The starting design is a 64-residue minibinder of three helices, set against an HNH domain-containing protein from a marine sediment metagenome. The target sequence may be just one domain of that protein.

Target: MKQTPLRPVSKKQSKELAVRTSLKRELLDECDHTCMTCNNLRLDFRGLSLSHVIALGSGGKTTRENCLIECYPCHDEYEKHAERRPEWQKVKFNIE

Starting design: PSEEDALRMMEELREELKKNGINTDELESVYEKLKKKGMSDPKLVKEVMDVIIDADVYLEMLNQ

This is the structural model for those sequences.
């Protein structure tokens, strides 16, 4: 039996929550719980964001092609300044 | 994660959930099981990790 949400959510939010949870688990395992942007080691994921390169409000989607694991300082910096992202990310995510 | 790390994460999530008016009963139930039994039971370890990531992702979604 799948665990229900801690608080009732809309059907759309429930689908998004499931997608986010699945993707975050996969990516955390792949990066060994380490910020993909600055490569600082993190022993737990509470300090790591599932970041959208293109925000959901701007048409971005919760997919491997648009998401990465990064610490919150990196998330805050590069949400505002995508042009400053590491070159490999600019190539991977098609950032100008 | 260690038992200490899991307990700390759950305590932090408890505070954030309360700030957002979100029910913490399920989290508290799992927290108490972990304190009593430790990390030796693989089923409990999975339950602990599941509740932690579910709460973390839920809070993250609400803040975006």
């Amino acid at each position: 039996m799948k665990q229900t949400p801690l608080r009732p959510v809309s059907k759309k939010q429930s689908k998004e929550l499931a997608v986010r949870t699945s993707l975050k688990r996969e990516l955390l395992d792949e990066c060994d719980h380490t910020c993909m942007t600055c490569n600082n080691l993190r022993l737990d994921f509470r300090g790591l964001s599932l970041s959208h390169v293109i925000a959901l409000g701007s048409g971005g989607k919760t997919t491997r092609e648009n998401c990465l694991i990064e610490c919150y300082p990196c998330h805050d910096e590069y949400e505002k300044h995508a042009e400053r992202r590491p070159e490999w990310q600019k190539v991977k995510f098609n950032i100008e | 994660p260690s038992e200490e790390d899991a307990l700390r994460m759950m305590e932090e999530l408890r505070e954030e959930l309360k700030k957002n008016g979100i029910n913490t009963d399920e989290l508290e139930s799992v927290y108490e099981k972990l304190k009593k039994k430790g990390m030796s039971d693989p089923k409990l370890v999975k339950e602990v990790m599941d509740v932690i990531i579910d709460a973390d992702v839920y809070l993250e979604m609400l803040n975006q």

All structures and binding effects here come from computation, and none has been measured.

The binder's third helix lays Ile53, Val57, Tyr58 and Met61 against the target, mostly along the helix running through target Leu17, Arg20, Lys24 and Arg25. Binder Asp50, Asp56 and Glu60 form salt bridges with this basic face. The first helix meets the target loop bearing Asp44 and Arg46, while binder Asn20, Ile22 and Glu26 lie along the target's N-terminal stretch. Each variant is built on the baseline, the best design so far, and every edit is to the binder.

The first variant combines Met9Lys and Met61Gln. Met9, in the first helix, rests on target Asp44 and Arg46, and Met61, in the third, on target Leu17 and Arg20. For binding to the target, the pair is predicted to be detrimental. No reliable pose emerges. Both edits make a greasy side chain polar, which probably costs packing.

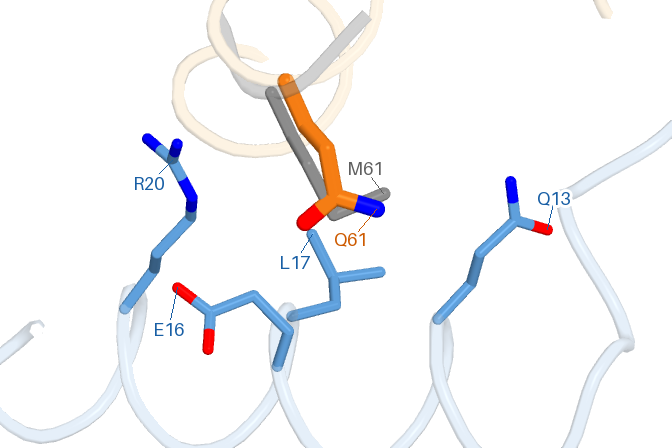
Met61Gln near target Gln13, Glu16, Leu17 and Arg20, with the old side chain gray, the new one orange and target residues blue. Here and below, any dashes link polar atoms that lie close in one sampled model; some don't hold up in repeat predictions, and the text doesn't count them.

Ile53Val and Met61Glu both fall in the third helix, where Ile53 lies against target Arg25 and Phe45 and Met61 covers target Leu17. Grafting them onto the baseline greatly loosens its predicted grip. The binder finds no dependable placement. Valine offers less surface, and glutamate puts a charge beside a leucine, so either could be responsible.

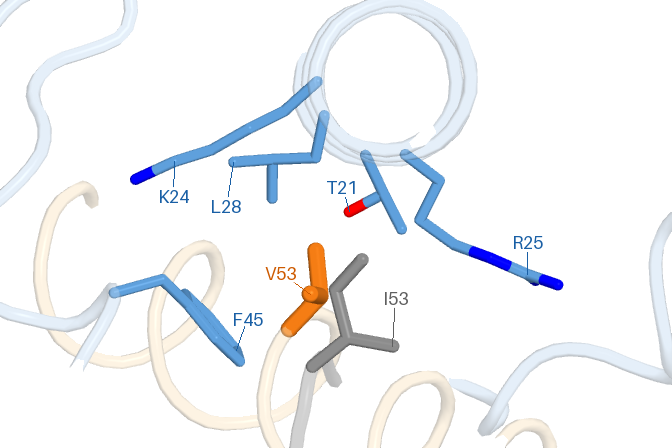
Ile53Val among target Thr21, Lys24, Arg25, Leu28 and Phe45.

Next come Arg8Ala, Asn20Arg and Glu26Tyr. Arg8 pairs with target Asp44, Asn20 makes a backbone hydrogen bond to target Arg7, and Glu26, in the second helix, leans on target Gln3. This variant is expected to be less able to bind. The pose changes: positions 8 and 20 lose steady contact, and Tyr26 packs against and hydrogen-bonds to target Arg46. Losing the polar anchors may be what lets the binder shift.

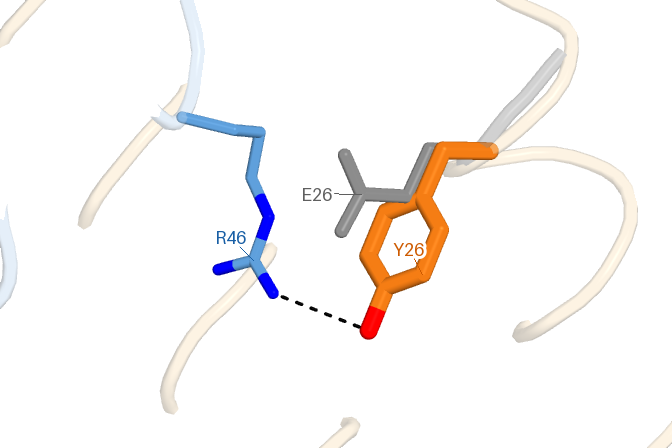
Glu26Tyr beside target Arg46, with the two binders superimposed.

Glu12Gly and Leu13Ile alter first-helix residues that respectively graze and pack against target Arg46, and Glu26Phe replaces the contact with target Gln3. If all three are applied, predicted binding stays about flat. Gly12 brushes target Phe45, Ile13 has no lasting contact, and Phe26 settles on target Leu6. The salt bridges of binder Arg8 and Glu16 disappear, which suggests they are dispensable or offset by the new packing.

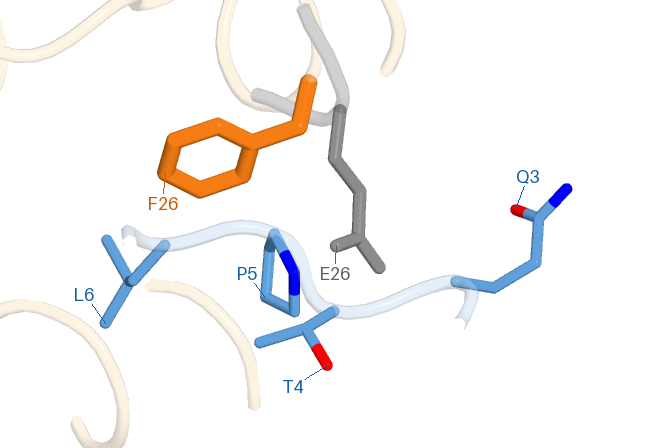
Glu26Phe beside target Gln3, Thr4, Pro5 and Leu6.

Leu13Glu puts an acid where leucine meets target Arg46, and Ala55Val enlarges a third-helix residue with no regular target partner. Their computed effect on target engagement is a reduction from the baseline. Glu13 does form a salt bridge with target Arg46, while Val55 skims target Arg7 and binder Met9 comes off target Arg46. The contacts do not clearly explain the decline.

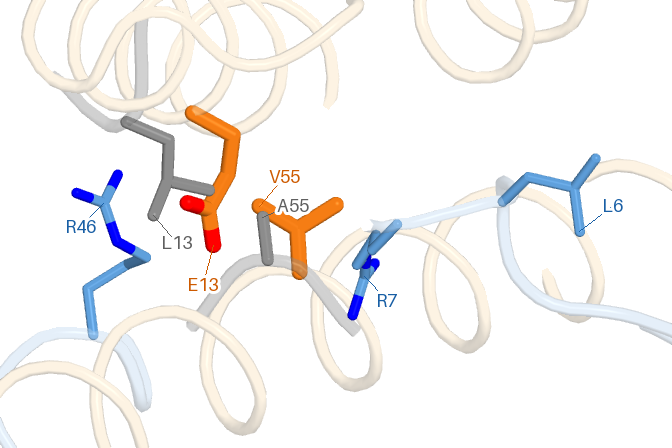
Leu13Glu and Ala55Val with target Leu6, Arg7 and Arg46.

Val57Leu and Glu60Lys change the middle of the third helix. Val57 nestles among target Leu17, Arg20, Thr21 and Lys24. Glu60 pairs with target Lys24 and hydrogen-bonds to target Tyr72 and the backbone of target Leu50. The takeaway is that predicted binding deteriorates sharply. No credible pose remains. Lysine would face a like charge and cannot accept those hydrogen bonds, and leucine may crowd the valine's niche.

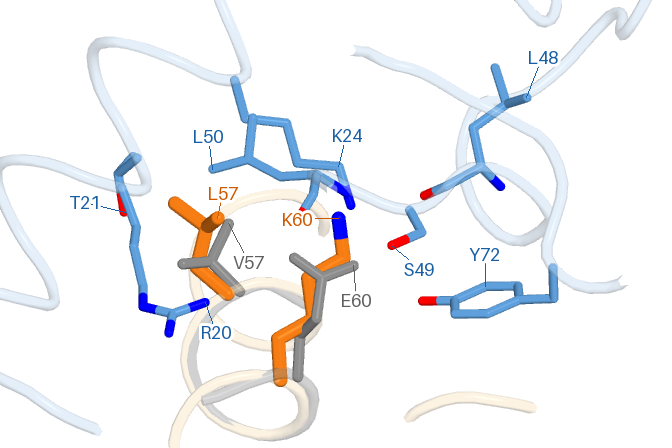
Val57Leu and Glu60Lys, overlaid on the baseline pose, near target Arg20, Lys24, Leu50 and Tyr72.

Leu17Met, Asn20Leu and Tyr58Asp arrive together. Binder Leu17, in the first helix, just reaches target Leu6, Asn20 bonds to target Arg7, and Tyr58 lies across target Arg7, Val9 and Leu17. The set is predicted to be strongly detrimental to binding. The complex has no trustworthy arrangement. One plausible cause is that a short, charged aspartate cannot cover the largely nonpolar patch under the ring.

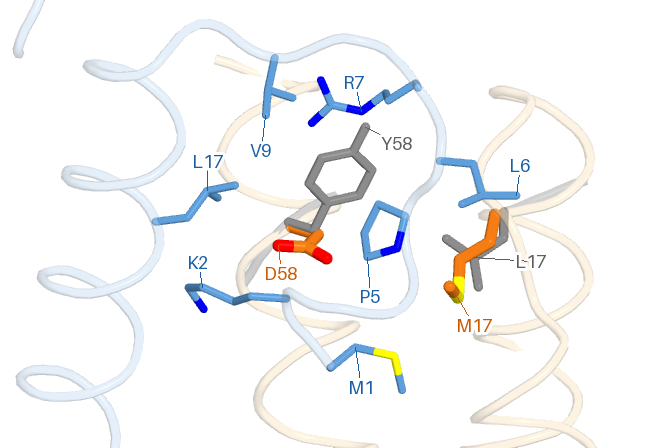
Tyr58Asp and Leu17Met near target Leu6, Arg7, Val9 and Leu17.

Another variant carries Arg8Asn, Asn23Trp and Asp56Tyr. Arg8 is the partner of target Asp44, the loop residue Asn23 grazes target Leu6, and Asp56 bridges target Lys24 and Arg46 while touching target Phe45. Adding these edits weakens the modelled grip severely. The binder's position becomes uncertain. Tyrosine may be too bulky between the basic side chains, though the tryptophan could also be at fault.

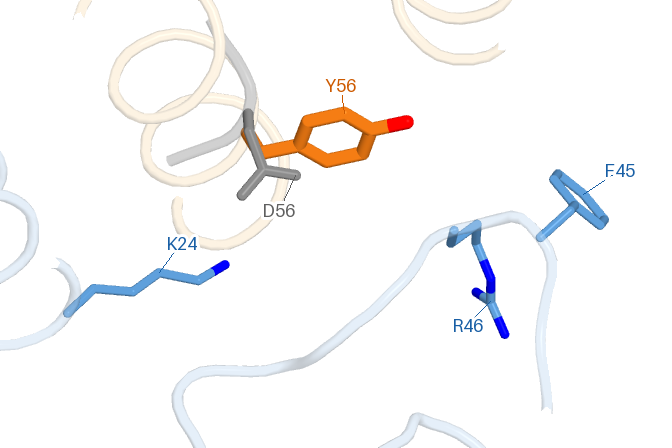
Asp56Tyr among target Lys24, Phe45 and Arg46.

Glu16Met, Glu26Ser and Asp54Leu remove an acid from each helix. Binder Glu16 pairs with target Arg46, Glu26 rests on target Gln3, and Asp54 lightly touches target Thr21 and Arg25. The variant is expected to bind about as well as the baseline. Met16 only brushes target Arg46, Ser26 loses regular contact, and Leu54 packs against target Leu17. That packing may balance the losses, or these acids may contribute little.

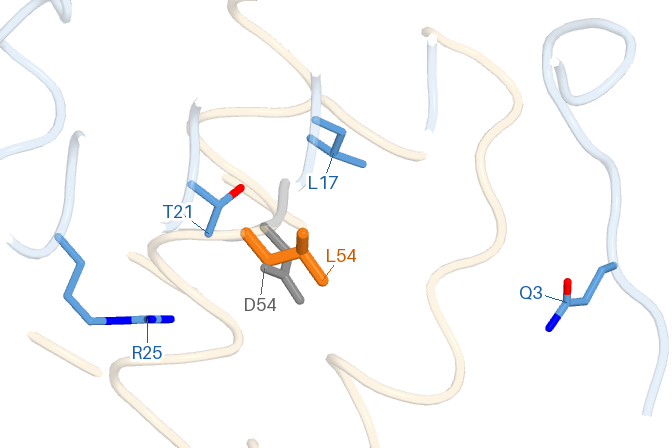
Asp54Leu with target Gln3, Leu17, Thr21 and Arg25.

Asn23Gln lengthens the loop residue near target Leu6, and Val57Ala trims the side chain seated between target Leu17 and Lys24. With both applied, predicted binding goes down. No pose can be assigned with confidence. The first edit is conservative and peripheral, so a gap left by alanine is the likelier cause.

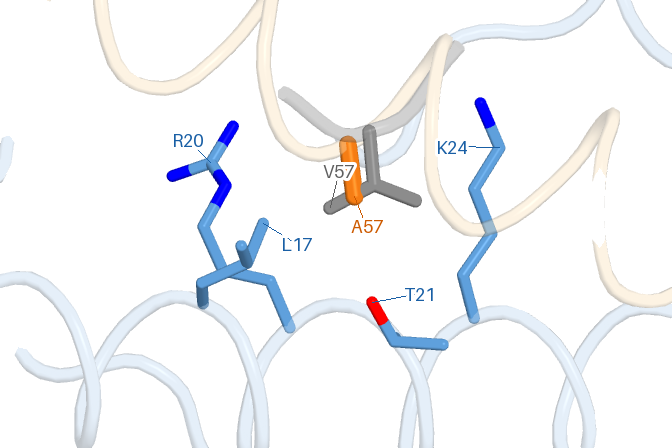
Val57Ala among target Leu17, Arg20, Thr21 and Lys24.

Asp5Glu changes a first-helix residue with no stable target contact, while Tyr58Phe and Met61Glu change residues that share target Leu17. Computed target engagement is greatly reduced. The binder fails to settle. This echoes the earlier variant containing Glu61 and points to charge on a hydrophobic contact, although the missing tyrosine hydroxyl may matter too.

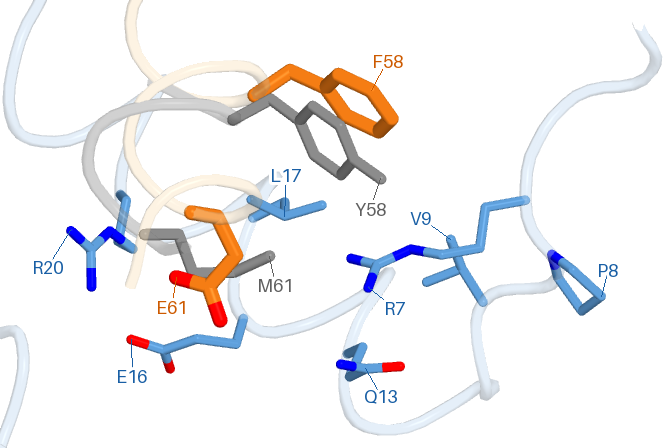
Met61Glu and Tyr58Phe near target Arg7, Val9, Leu17 and Arg20.

Arg8His, Ile22Leu and Ile52Arg touch separate sites. Arg8 pairs with target Asp44, the loop residue Ile22 sits on target Leu6 and Arg7, and Ile52, in the third helix, sits on target Phe45. The upshot is that predicted binding deteriorates. There is no firm pose to inspect. Arg52 would bring positive charge near target Arg46, a possible source of repulsion.

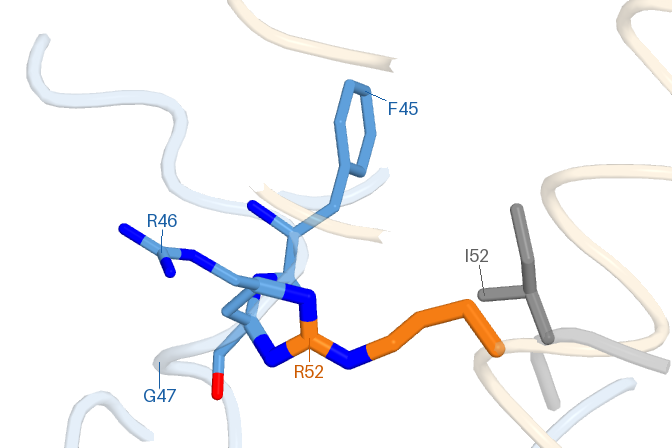
Ile52Arg beside target Phe45, Arg46 and Gly47.

Glu28Asp shortens a second-helix acid with no consistent target partner, and Asp54Glu lengthens the one skimming target Thr21 and Arg25. For binding, the pair is predicted to be beneficial, and both edits enter the baseline. Asp28 still has no partner, while Glu54 packs on target Leu17. Binder Glu12 gains a salt bridge to target Arg46, though Val57 leaves target Thr21 and Glu60 loses its bond to target Leu50. Leu54 reached the same leucine in a neutral variant, so the benefit may come from combining reach with negative charge on a basic surface.

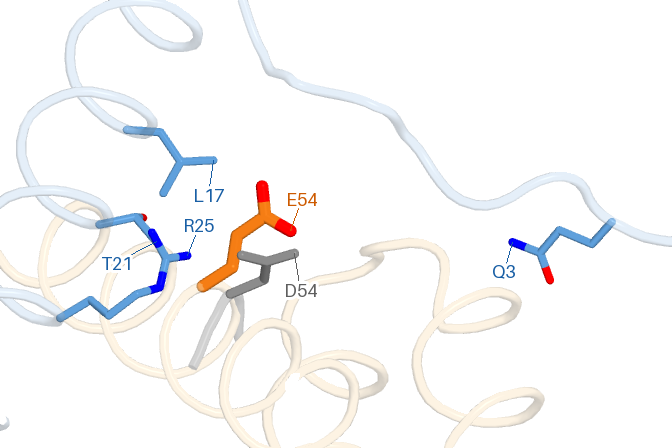
Asp54Glu with target Gln3, Leu17, Thr21 and Arg25.

Glu16Gln, Tyr58Ile and Met61Lys are made on this baseline. Binder Glu16 pairs with target Arg46, Tyr58 covers target Val9 and Leu17, and Met61 spans target Gln13, Glu16, Leu17 and Arg20. Grafting them on loosens the predicted grip drastically. No convincing complex forms. Binder Glu16 has been replaced before without a net cost, so suspicion falls on the lost ring and on a lysine beside target Leu17 and Arg20.

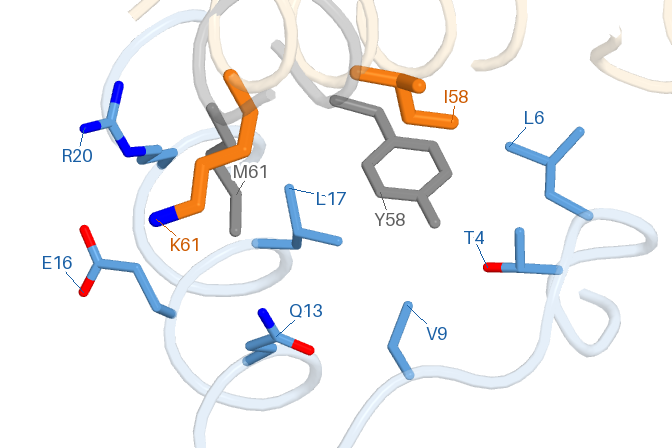
Met61Lys and Tyr58Ile near target Val9, Glu16, Leu17 and Arg20.

Glu12Gln and Asp56Ser neutralize acids that both pair with target Arg46, with Asp56 also engaging target Lys24 and Phase45's ring. The variant is expected to be roughly as able to bind as the baseline. Gln12 makes only glancing contact with target Arg46, Ser56 hydrogen-bonds to target Lys24, and binder Arg8 and Glu16 lose their salt bridges. The charge network around this target loop appears largely expendable.

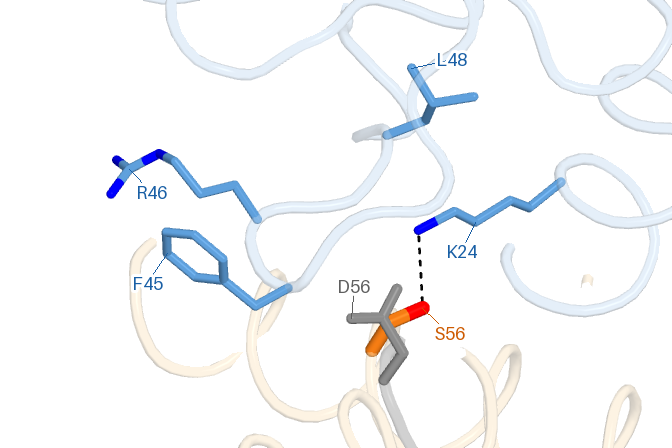
Asp56Ser among target Lys24, Phe45, Arg46 and Leu48.

Leu13Thr, Asp56Thr and Glu60Lys follow. Leu13 rests on target Arg46, Asp56 bridges target Lys24 and Arg46, and Glu60 holds target Lys24 and Tyr72. If these are applied, predicted binding drops steeply. The pose is unresolved. Since serine is tolerated at 56, the charge reversal at 60 is the leading suspect, though threonine's branching could contribute.

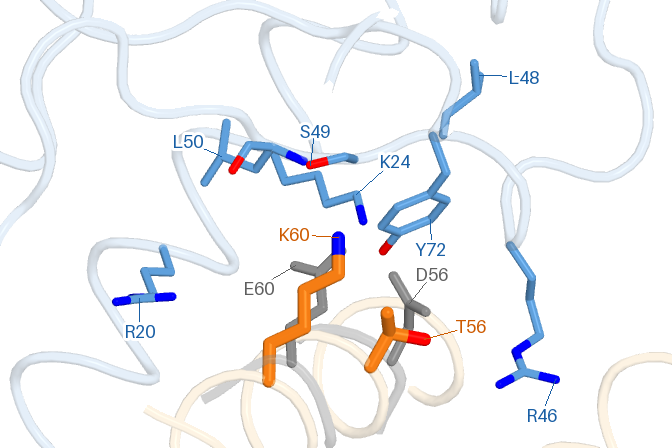
Glu60Lys and Asp56Thr, overlaid on the baseline pose, near target Lys24, Arg46, Leu50 and Tyr72.

Ile53Trp and Val57Leu enlarge neighbors on the third helix. Ile53 touches target Arg25, Leu28 and Phase45, and Val57 touches target Leu17, Arg20 and Lys24. Modelled target engagement falls far below the baseline. No reliable placement is found. Extra bulk at these close contacts probably holds the helices apart.

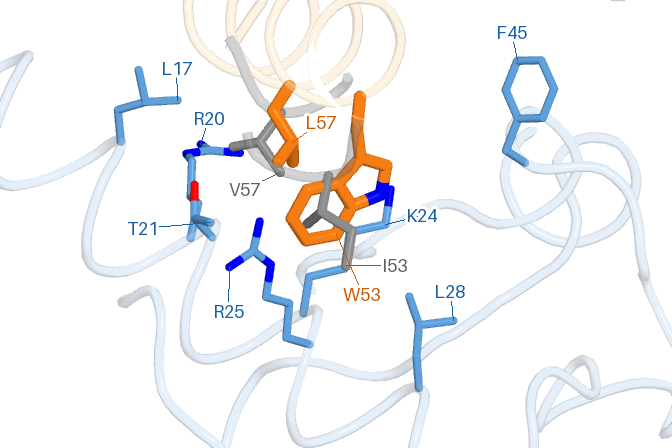
Ile53Trp and Val57Leu against target Leu17, Arg20, Lys24, Leu28 and Phe45.

Arg8Trp, Glu12Asp and Glu16Ala rework the first helix, where Arg8 pairs with target Asp44 and both glutamates pair with target Arg46. The takeaway is that predicted binding declines. Trp8 packs on target Asp44, Asp12 keeps its salt bridge, and Ala16 scarcely reaches target Arg46. Similar salt bridges were lost harmlessly before, so the contacts leave this result unexplained.

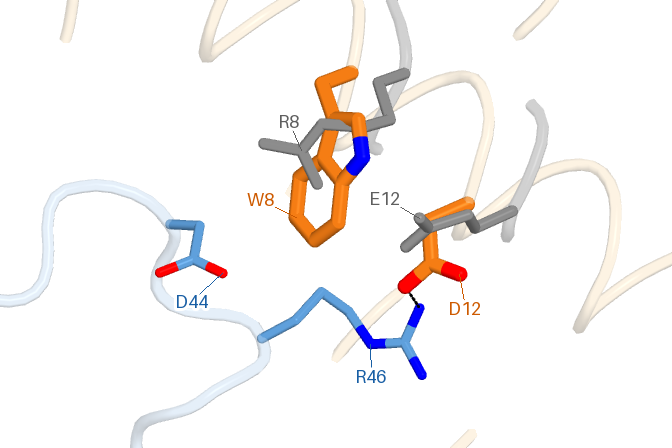
Glu12Asp and Arg8Trp with target Asp44 and Arg46.

Glu12Tyr, Leu17Tyr and Asp56Ser are tried together. Glu12 pairs with target Arg46, binder Leu17 has no persistent contact, and Asp56 engages target Lys24, Phe45 and Arg46. The combination is predicted to be strongly beneficial, and all three edits join the baseline. Tyr12 packs on target Phe45 and Arg46, Tyr17 hydrogen-bonds to target Arg7, and Ser56 bonds to target Lys24. Binder Glu60 regains the backbone of target Leu50 and packs on target Tyr72, while binder Arg8 and Met9 let go of target Asp44. Ser56 was previously part of a neutral variant, so the tyrosines probably drive the gain, though neither is tested alone. Their rings suit flat aromatic and guanidinium partners, and their hydroxyls add hydrogen bonding.

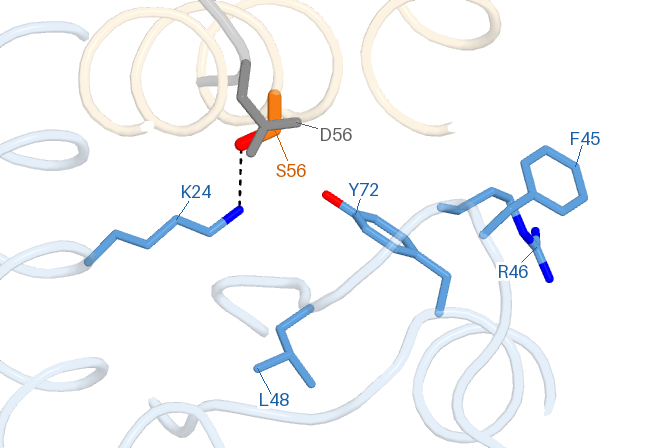
Asp56Ser with target Lys24, Phe45, Arg46, Leu48 and Tyr72.

This last variant is the best overall. It carries Glu12Tyr, Leu17Tyr, Glu28Asp, Asp54Glu and Asp56Ser, has a confidently modelled interface, and is predicted to bind far better than the starting design.

Final design: PSEEDALRMMEYLREEYKKNGINTDELDSVYEKLKKKGMSDPKLVKEVMDVIIEASVYLEMLNQ

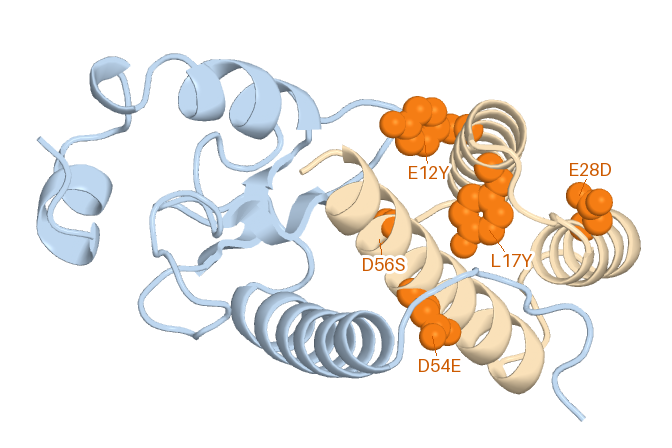
The final complex, with the target pale blue, the binder pale orange and side chains that differ from the start as orange spheres.

The predictions favor a third helix that fits the target closely: medium, branched side chains at binder positions 53 and 57, tyrosine at 58 against target Arg7 and Val9, and methionine at 61 over target Leu17 and Arg20. Around that core they favor acids, with Asp50 facing target Arg25, Glu54 now pairing with target Arg7, and Glu60 linking target Lys24, Leu50 and Tyr72. A small polar residue suffices at 56. On the first helix, the favored design uses tyrosines at 12 and 17 to reach target Phe45, Arg46 and Arg7, and salt bridges to the target's Asp44 and Arg46 seem optional.

The changes to avoid, inferred from variants that each combine edits, are resizing binder positions 53 or 57, replacing Tyr58, making 61 polar or charged, adding bulk at 56, and placing lysine at 60 against this already basic surface.